# Fitting a nanobody to DNA polymerase III PolC

The chemical problem at this site is a mixed surface: greasy helical side chains lie among acidic groups and loops. A binder has to cover the grease without stripping water from charges it cannot pair. The target is DNA polymerase III PolC-type, possibly just one domain of it, and the binder is a nanobody.

Target sequence: MGLDFTAIDFETANSSSASACSVGLARVRDGRVVASEGWLIRPPDGHDRFFEINVGIHGIRASDVDTAQTWSEQLPRLLDFVGDDVLVAHNAGFDMRVLRSACEATGHVPPPARYLCSVHVARKTYDLPSYRLPFVAAAAGHLDFAHHDATADALACAQIVIDAAARAGAGDLIELAMLLGVRIPQIPQPVPASAA

Starting nanobody: QVQLVESGGGLVQAGGSLRLSCTASGYSLSIFGMAWYRQAPGKERELVAAISRAGGTHYADSVKGRFTISRDNTKNTVSLQMDSLKPEDTAVYYCNAVRPLRGPSGIQEFWGQGTQVTVSS

Predicted structure:
Amino acid sequence: MGLDFTAIDFETANSSSASACSVGLARVRDGRVVASEGWLIRPPDGHDRFFEINVGIHGIRASDVDTAQTWSEQLPRLLDFVGDDVLVAHNAGFDMRVLRSACEATGHVPPPARYLCSVHVARKTYDLPSYRLPFVAAAAGHLDFAHHDATADALACAQIVIDAAARAGAGDLIELAMLLGVRIPQIPQPVPASAA
Amino acid sequence: QVQLVESGGGLVQAGGSLRLSCTASGYSLSIFGMAWYRQAPGKERELVAAISRAGGTHYADSVKGRFTISRDNTKNTVSLQMDSLKPEDTAVYYCNAVRPLRGPSGIQEFWGQGTQVTVSS
Repeated sequence: MGLDFTAIDFETANSSSASACSVGLARVRDGRVVASEGWLIRPPDGHDRFFEINVGIHGIRASDVDTAQTWSEQLPRLLDFVGDDVLVAHNAGFDMRVLRSACEATGHVPPPARYLCSVHVARKTYDLPSYRLPFVAAAAGHLDFAHHDATADALACAQIVIDAAARAGAGDLIELAMLLGVRIPQIPQPVPASAA
Repeated sequence: QVQLVESGGGLVQAGGSLRLSCTASGYSLSIFGMAWYRQAPGKERELVAAISRAGGTHYADSVKGRFTISRDNTKNTVSLQMDSLKPEDTAVYYCNAVRPLRGPSGIQEFWGQGTQVTVSS
């Protein structure tokens, strides 16, 4: 078992956490990126207004997602890519809230994945004036990426964690967290009212 | 399931030393990242020290320079040397072994039952 995880990045149409309008994914195996994908998402009804400030950041307009799959339609593809991986994201609380909220808004149970925040990793690895993604990616040696493109951001996030693991002498993501004193929490699950 | 067994706890005067040891019967610790945690009465469990399979270490700020974590895979042990002990170090100390697993849980984690360390002034 090596350094294995999936980096994930969402762009959102508005301030609703359920308003995912694109996703980017990068799968890491044994410390190397082995796959990446990204696609547009049509946000759920009630969460599908596109705010100018969001469009200004990522360039995705309402017309761009008119023919995109809905959250429900694309969710199986997303879950298939992720599998049982630990998820990694830059400011991971945001992306996990998006994943959870979009699932809940559409009647799905969010995956029980654990996650690691690359900002928390970066704060323990690099001494920087800013821990925004472009600054950290540059410190990790990953330059000239299309920031605010979900796939490019997921790839940059993956490279940050790969570099941090190499610097720490960590053989897997769990060791990285232990050596840096950071946690790998689980995505909050709905009440588990299950009968045994 | 792996049983981790801690030893070496006890009562010691401030400024003294103790060496904690952790082992498992029937299971190799060499495939795990290892850590020591502690929990004082009325407080949450906190990380004290961690050691990777390759020997990389991490220490809580409160113990840095006073405590040393080490592992000996030939003896299947992980140890915590605690020097210059203070009353604030009084706690139950727990050994922790953790590694990634494929599958829904994503992690395999074991804890010991703990050993009491009491530092008197």

All structures and binding outcomes here are computed rather than measured. Numbering is sequential along each chain and follows no antibody scheme. Each variant changes the nanobody and is compared with the baseline, the best design so far.

## G56A

Problem: What is the expected effect of G56A, in CDR2, on binding?

Solution: It is expected to enhance binding, and becomes the baseline. Glycine only grazes target L179, whereas alanine rests against target G169. A target glycine leaves its backbone exposed, which plausibly suits a small methyl group.

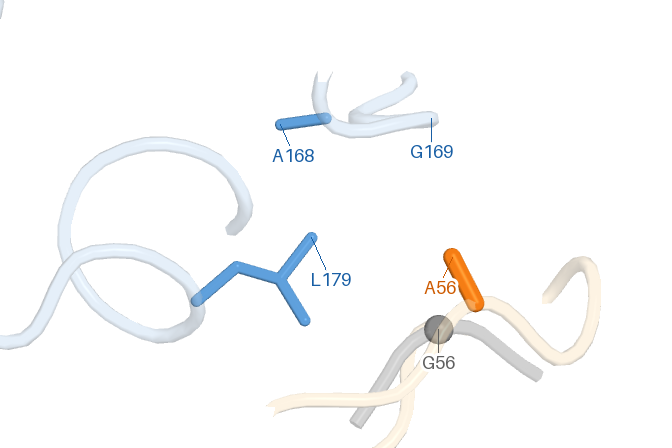
G56A near target A168, G169 and L179, with the old side chain gray, the new one orange and target residues blue. The close-ups each come from a single predicted structure, whose polar contacts are dashed; only those that persist from model to model count as bonds in the text.

## P100F

Problem: Would P100F, in CDR3, make the nanobody hold on more firmly?

Solution: No, less firmly in the prediction, so the baseline stays. Proline sits against target M1, D172 and I174. Phenylalanine gives up M1 but reaches V86 and L173. Those greasy partners should suit a ring, so the contacts don't readily explain the drop.

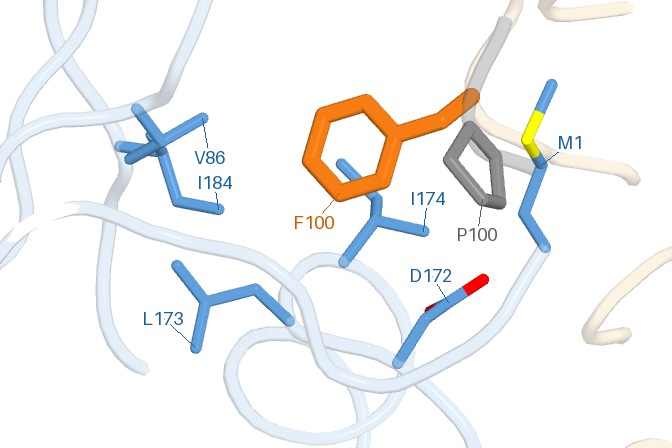
P100F among target M1, V86, D172, L173 and I174.

## G103R

Problem: Does G103R, in CDR3, raise binding?

Solution: It doesn't; predicted binding is flat, and G103 stays. Like glycine, arginine merely brushes target D84. Opposite charges are close, yet no salt bridge forms.

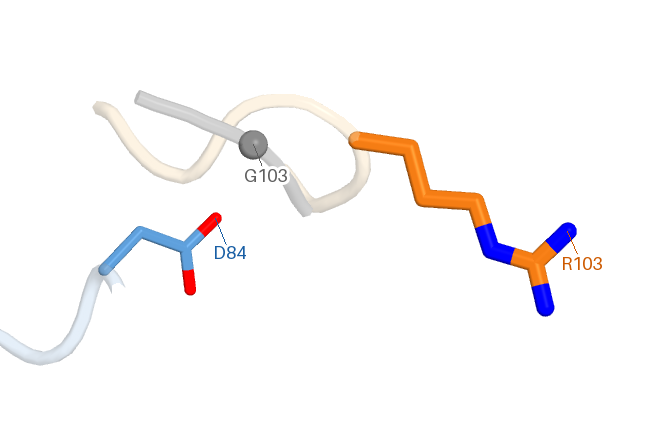
G103R beside target D84.

## I51L+H58F+G103N

Problem: Is the I51L+H58F+G103N variant predicted to bind more strongly?

Solution: No, it appears to bind far more weakly and is dropped. In CDR2, F58 cannot make histidine's hydrogen bond to the target L179 backbone and lies against L180 and G181 instead. Binder L51 only skims target M178, and N103 has no steady partner. The pose shifts, costing binder R53 its backbone hydrogen bond and packing with target E175. No single change can be blamed.

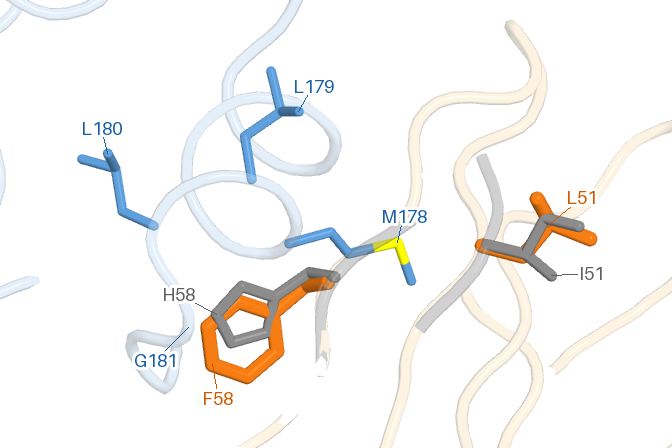
H58F and I51L near target M178, L179, L180 and G181, with the old binder laid onto the new pose.

## L101G

Problem: L101G in CDR3: good idea or bad idea for binding?

Solution: Good idea: predicted affinity rises, and this becomes the baseline. Both residues hardly touch target M1, but their neighbors rearrange. Binder R102 leaves M1, P104 settles against target P112, and S105 trades a hydrogen bond with target R114 for one with D84. Glycine's small size and flexibility may let the loop sit more comfortably.

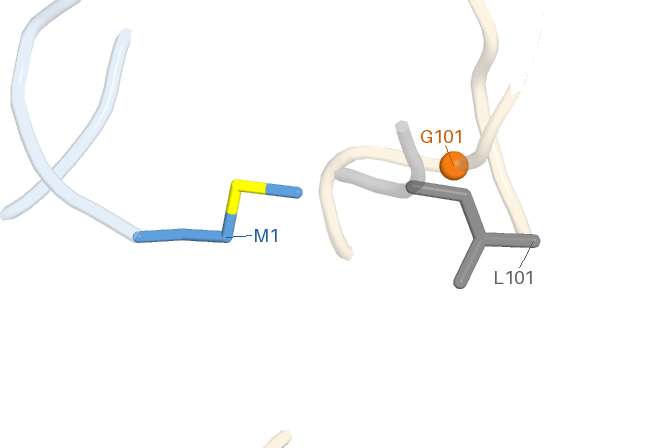
L101G beside target M1.

## G101W

Problem: What should G101W do to binding?

Solution: It is expected to diminish binding sharply, so glycine stays. The light touch on target M1 gives way to a complex that cannot be placed reliably. With leucine also trailing glycine, this turn of the loop seems to favor a small, flexible residue.

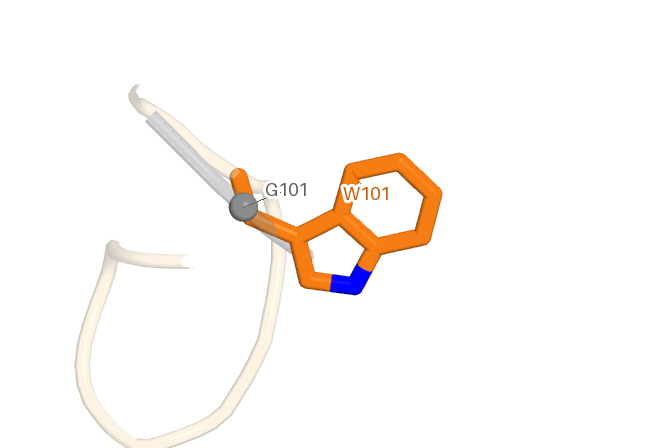
G101W, with no target residue close enough to be drawn.

## P100F with G101 in place

Problem: Would P100F give a firmer hold on this baseline?

Solution: No, the modelled hold is much weaker, and proline stays. The ring again exchanges target M1 for V86 and L173, while binder S105 loses its contacts with target D84, D85 and V86. Replacing rigid proline next to a glycine may unsettle the loop in this background.

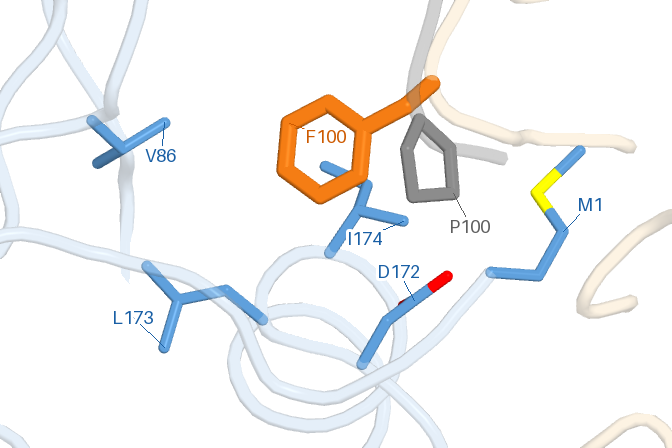
P100F surrounded by target M1, V86, D172, L173 and I174.

## H58G

Problem: Does H58G raise binding?

Solution: It doesn't; computed binding is about level, and the baseline stands. Histidine leans on target L179 and hydrogen-bonds to its backbone, while glycine scarcely reaches it. That bond appears dispensable, perhaps because water can replace it.

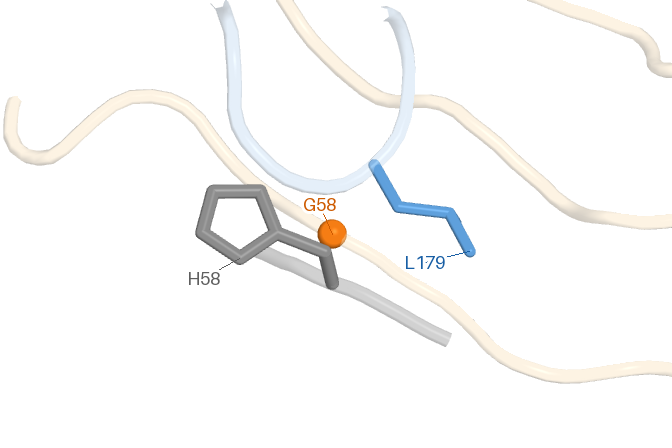
H58G next to target L179.

## G33A+H58G+P100F

Problem: Is G33A+H58G+P100F predicted to bind more strongly?

Solution: Yes, it appears to, and all three changes enter the baseline. In CDR1, A33 packs against target M178, which glycine only grazed. G58 again gives up the bond to target L179. F100 now keeps target M1 alongside V86, D172, L173 and I174.

Alone, P100F is predicted to hurt and H58G to do little. G33A is never tried alone, so the credit belongs to the combination, which may seat the ring differently.

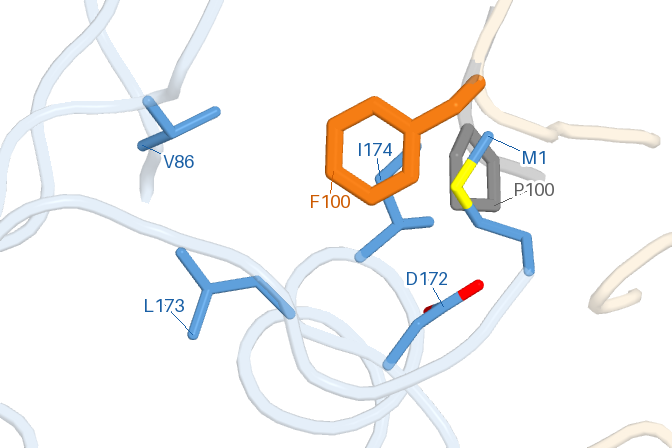
P100F in the combined variant, with target M1, V86, D172, L173 and I174.

## R53H

Problem: Is R53H, in CDR2, a good or bad idea for binding?

Solution: Bad idea: predicted binding plunges, and arginine stays. R53 forms salt bridges with target D172 and E175. Histidine keeps the backbone hydrogen bond to E175 and adds another hydrogen bond there, but loses both bridges. Shorter and mostly neutral, it is probably a poor match for two acids.

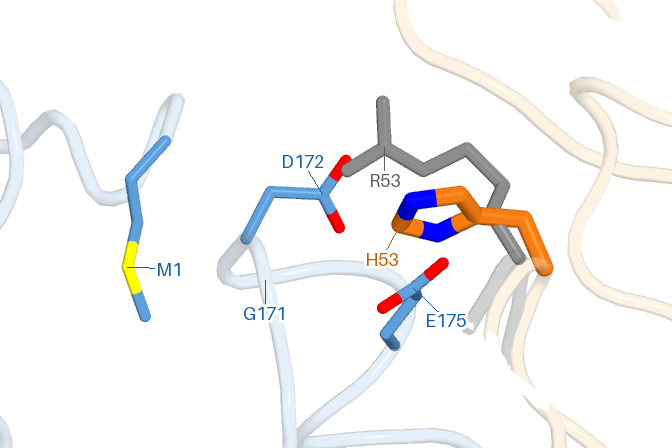
R53H facing target D172 and E175.

## S105A

Problem: What effect is S105A, in CDR3, expected to have?

Solution: Essentially none on predicted binding, so serine stays. It hydrogen-bonds to the backbone of target D84, D85, V86 and R114, and nestles against V86, A113 and R114. Alanine keeps only a backbone hydrogen bond to R114. The network looks impressive but seems to add little, which cautions against using it to explain other outcomes.

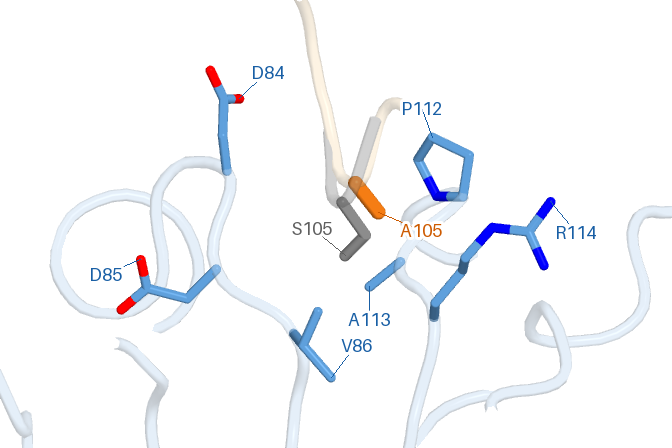
S105A among target D84, D85, V86, A113 and R114.

## S52Y

Problem: Would S52Y, in CDR2, tighten the grip?

Solution: No, the predicted grip is far looser, and the change is discarded. Serine fits against target E175, while the tyrosine variant finds no dependable pose. There is probably too little room against the helix for a ring.

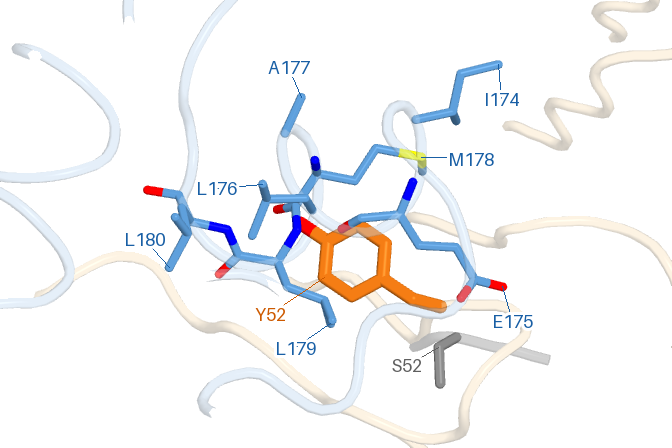
S52Y laid onto the earlier design's pose, near target E175, M178 and L179.

## F100H

Problem: Does F100H raise binding?

Solution: It doesn't; modelled binding barely moves, and F100 stays. Histidine retains target M1, D172 and I174, loses V86 and L173, and hydrogen-bonds to D172. The polar gain may offset the lost greasy contact.

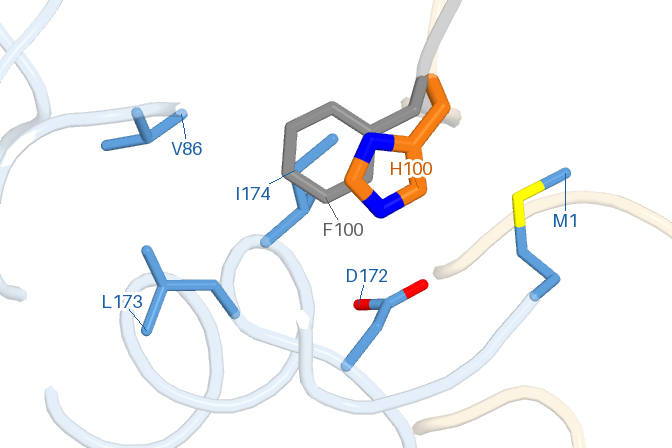
F100H with target M1, V86, D172, L173 and I174.

## T57V

Problem: Is T57V, in CDR2, predicted to strengthen binding?

Solution: No, it appears comparable and is not kept. Both similarly shaped side chains just skim target L179, so swapping a hydroxyl for a methyl changes little at the interface.

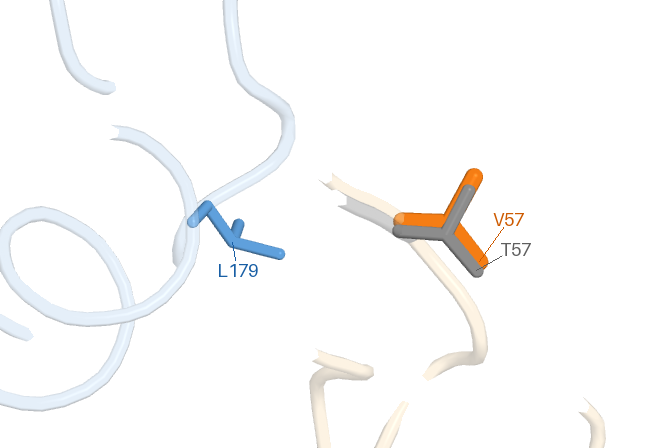
T57V near target L179.

## I51V+F100L+S105L

Problem: I51V+F100L+S105L: good or bad for binding?

Solution: Bad: predicted affinity drops, and the baseline holds. V51, like isoleucine, only brushes target L179. L100 keeps just target I174 from the ring's broad contact. L105 loses serine's hydrogen bonds and barely reaches target P112 and Q186, while binder P104 leaves P112. A looser CDR3 is a plausible cause, but no change is isolated.

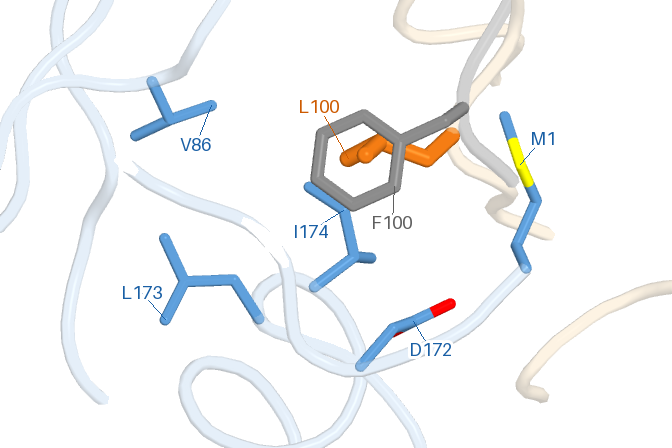
F100L in the combined variant, near target M1, V86, D172, L173 and I174.

## I51Y

Problem: What is the expected effect of I51Y?

Solution: It is expected to weaken binding, so isoleucine stays. A faint touch on target L179 disappears, though binder L47 and A56 gain packing on target M178 and L179, respectively. These contacts don't explain the loss; position 51 may mainly support CDR2's shape.

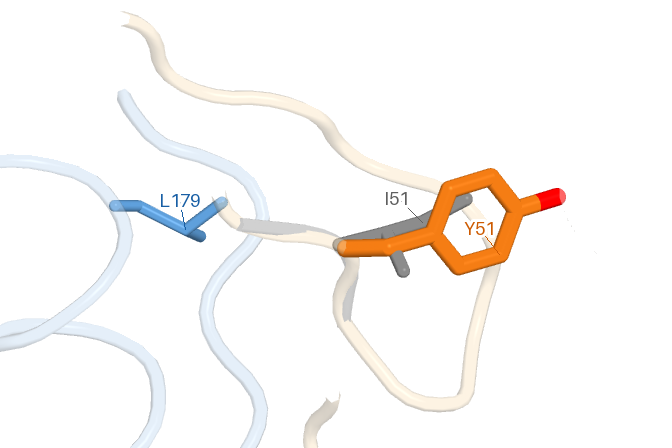
I51Y near target L179.

## I107W

Problem: Would I107W, in CDR3, hold the target more firmly?

Solution: No, much less firmly by the prediction, and it is dropped. Tryptophan keeps isoleucine's contacts with target R114 and I174 and adds I184. However, binder F100 loses target L173, and S105 loses hydrogen bonds to target D84 and D85. The bulky ring may push the loop out of place.

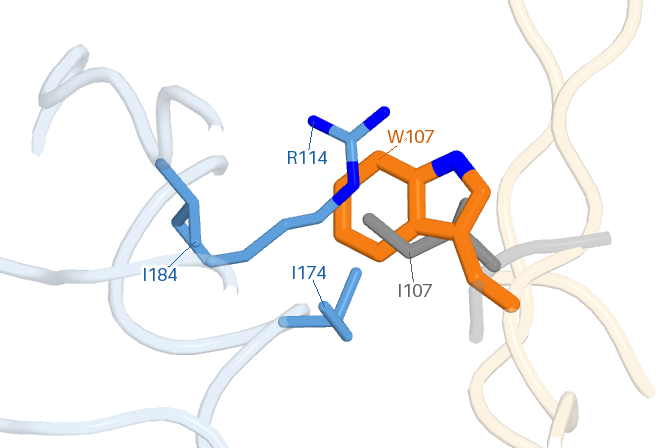
I107W among target R114, I174 and I184.

## The resulting design

The best design is G33A+G56A+H58G+P100F+L101G. It is predicted to bind far better than the start, with a confidently modelled interface.

Final nanobody: QVQLVESGGGLVQAGGSLRLSCTASGYSLSIFAMAWYRQAPGKERELVAAISRAGATGYADSVKGRFTISRDNTKNTVSLQMDSLKPEDTAVYYCNAVRFGRGPSGIQEFWGQGTQVTVSS

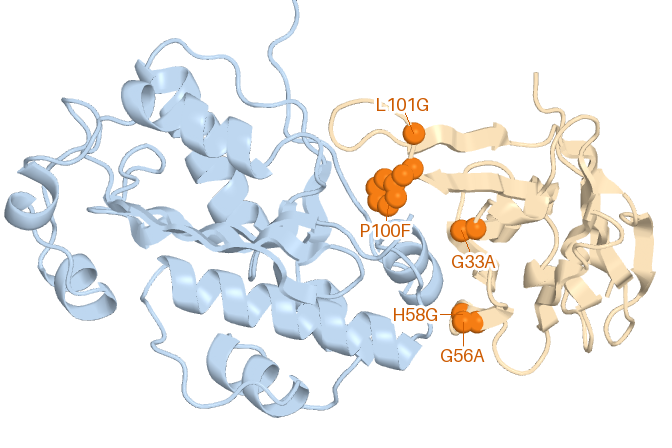
The whole final complex, with the target pale blue, the binder pale orange and side chains that differ from the start as orange spheres.

## What this target wants

The predictions favor compact nonpolar side chains over the target's helical patch of I174, M178 and L179, supplied by binder A33, A50, V98 and I107. They also favor binder R53, whose long, positive side chain pairs with target D172 and E175. Nearby, small residues fit best: serine at 52, and alanine at 56 against target G169.

In CDR3, the predictions favor glycine at 101. Phenylalanine at 100 covers target M1, V86, L173 and I174, and histidine does about as well, but phenylalanine succeeds only together with G33A and H58G. The single changes tried at 57, 58, 103 and 105 make little predicted difference.

The predictions argue against losing the charge at 53 and against large aromatic rings at 51, 52, 101 and 107. Here, a side chain that touches more of the target does not necessarily fit it better.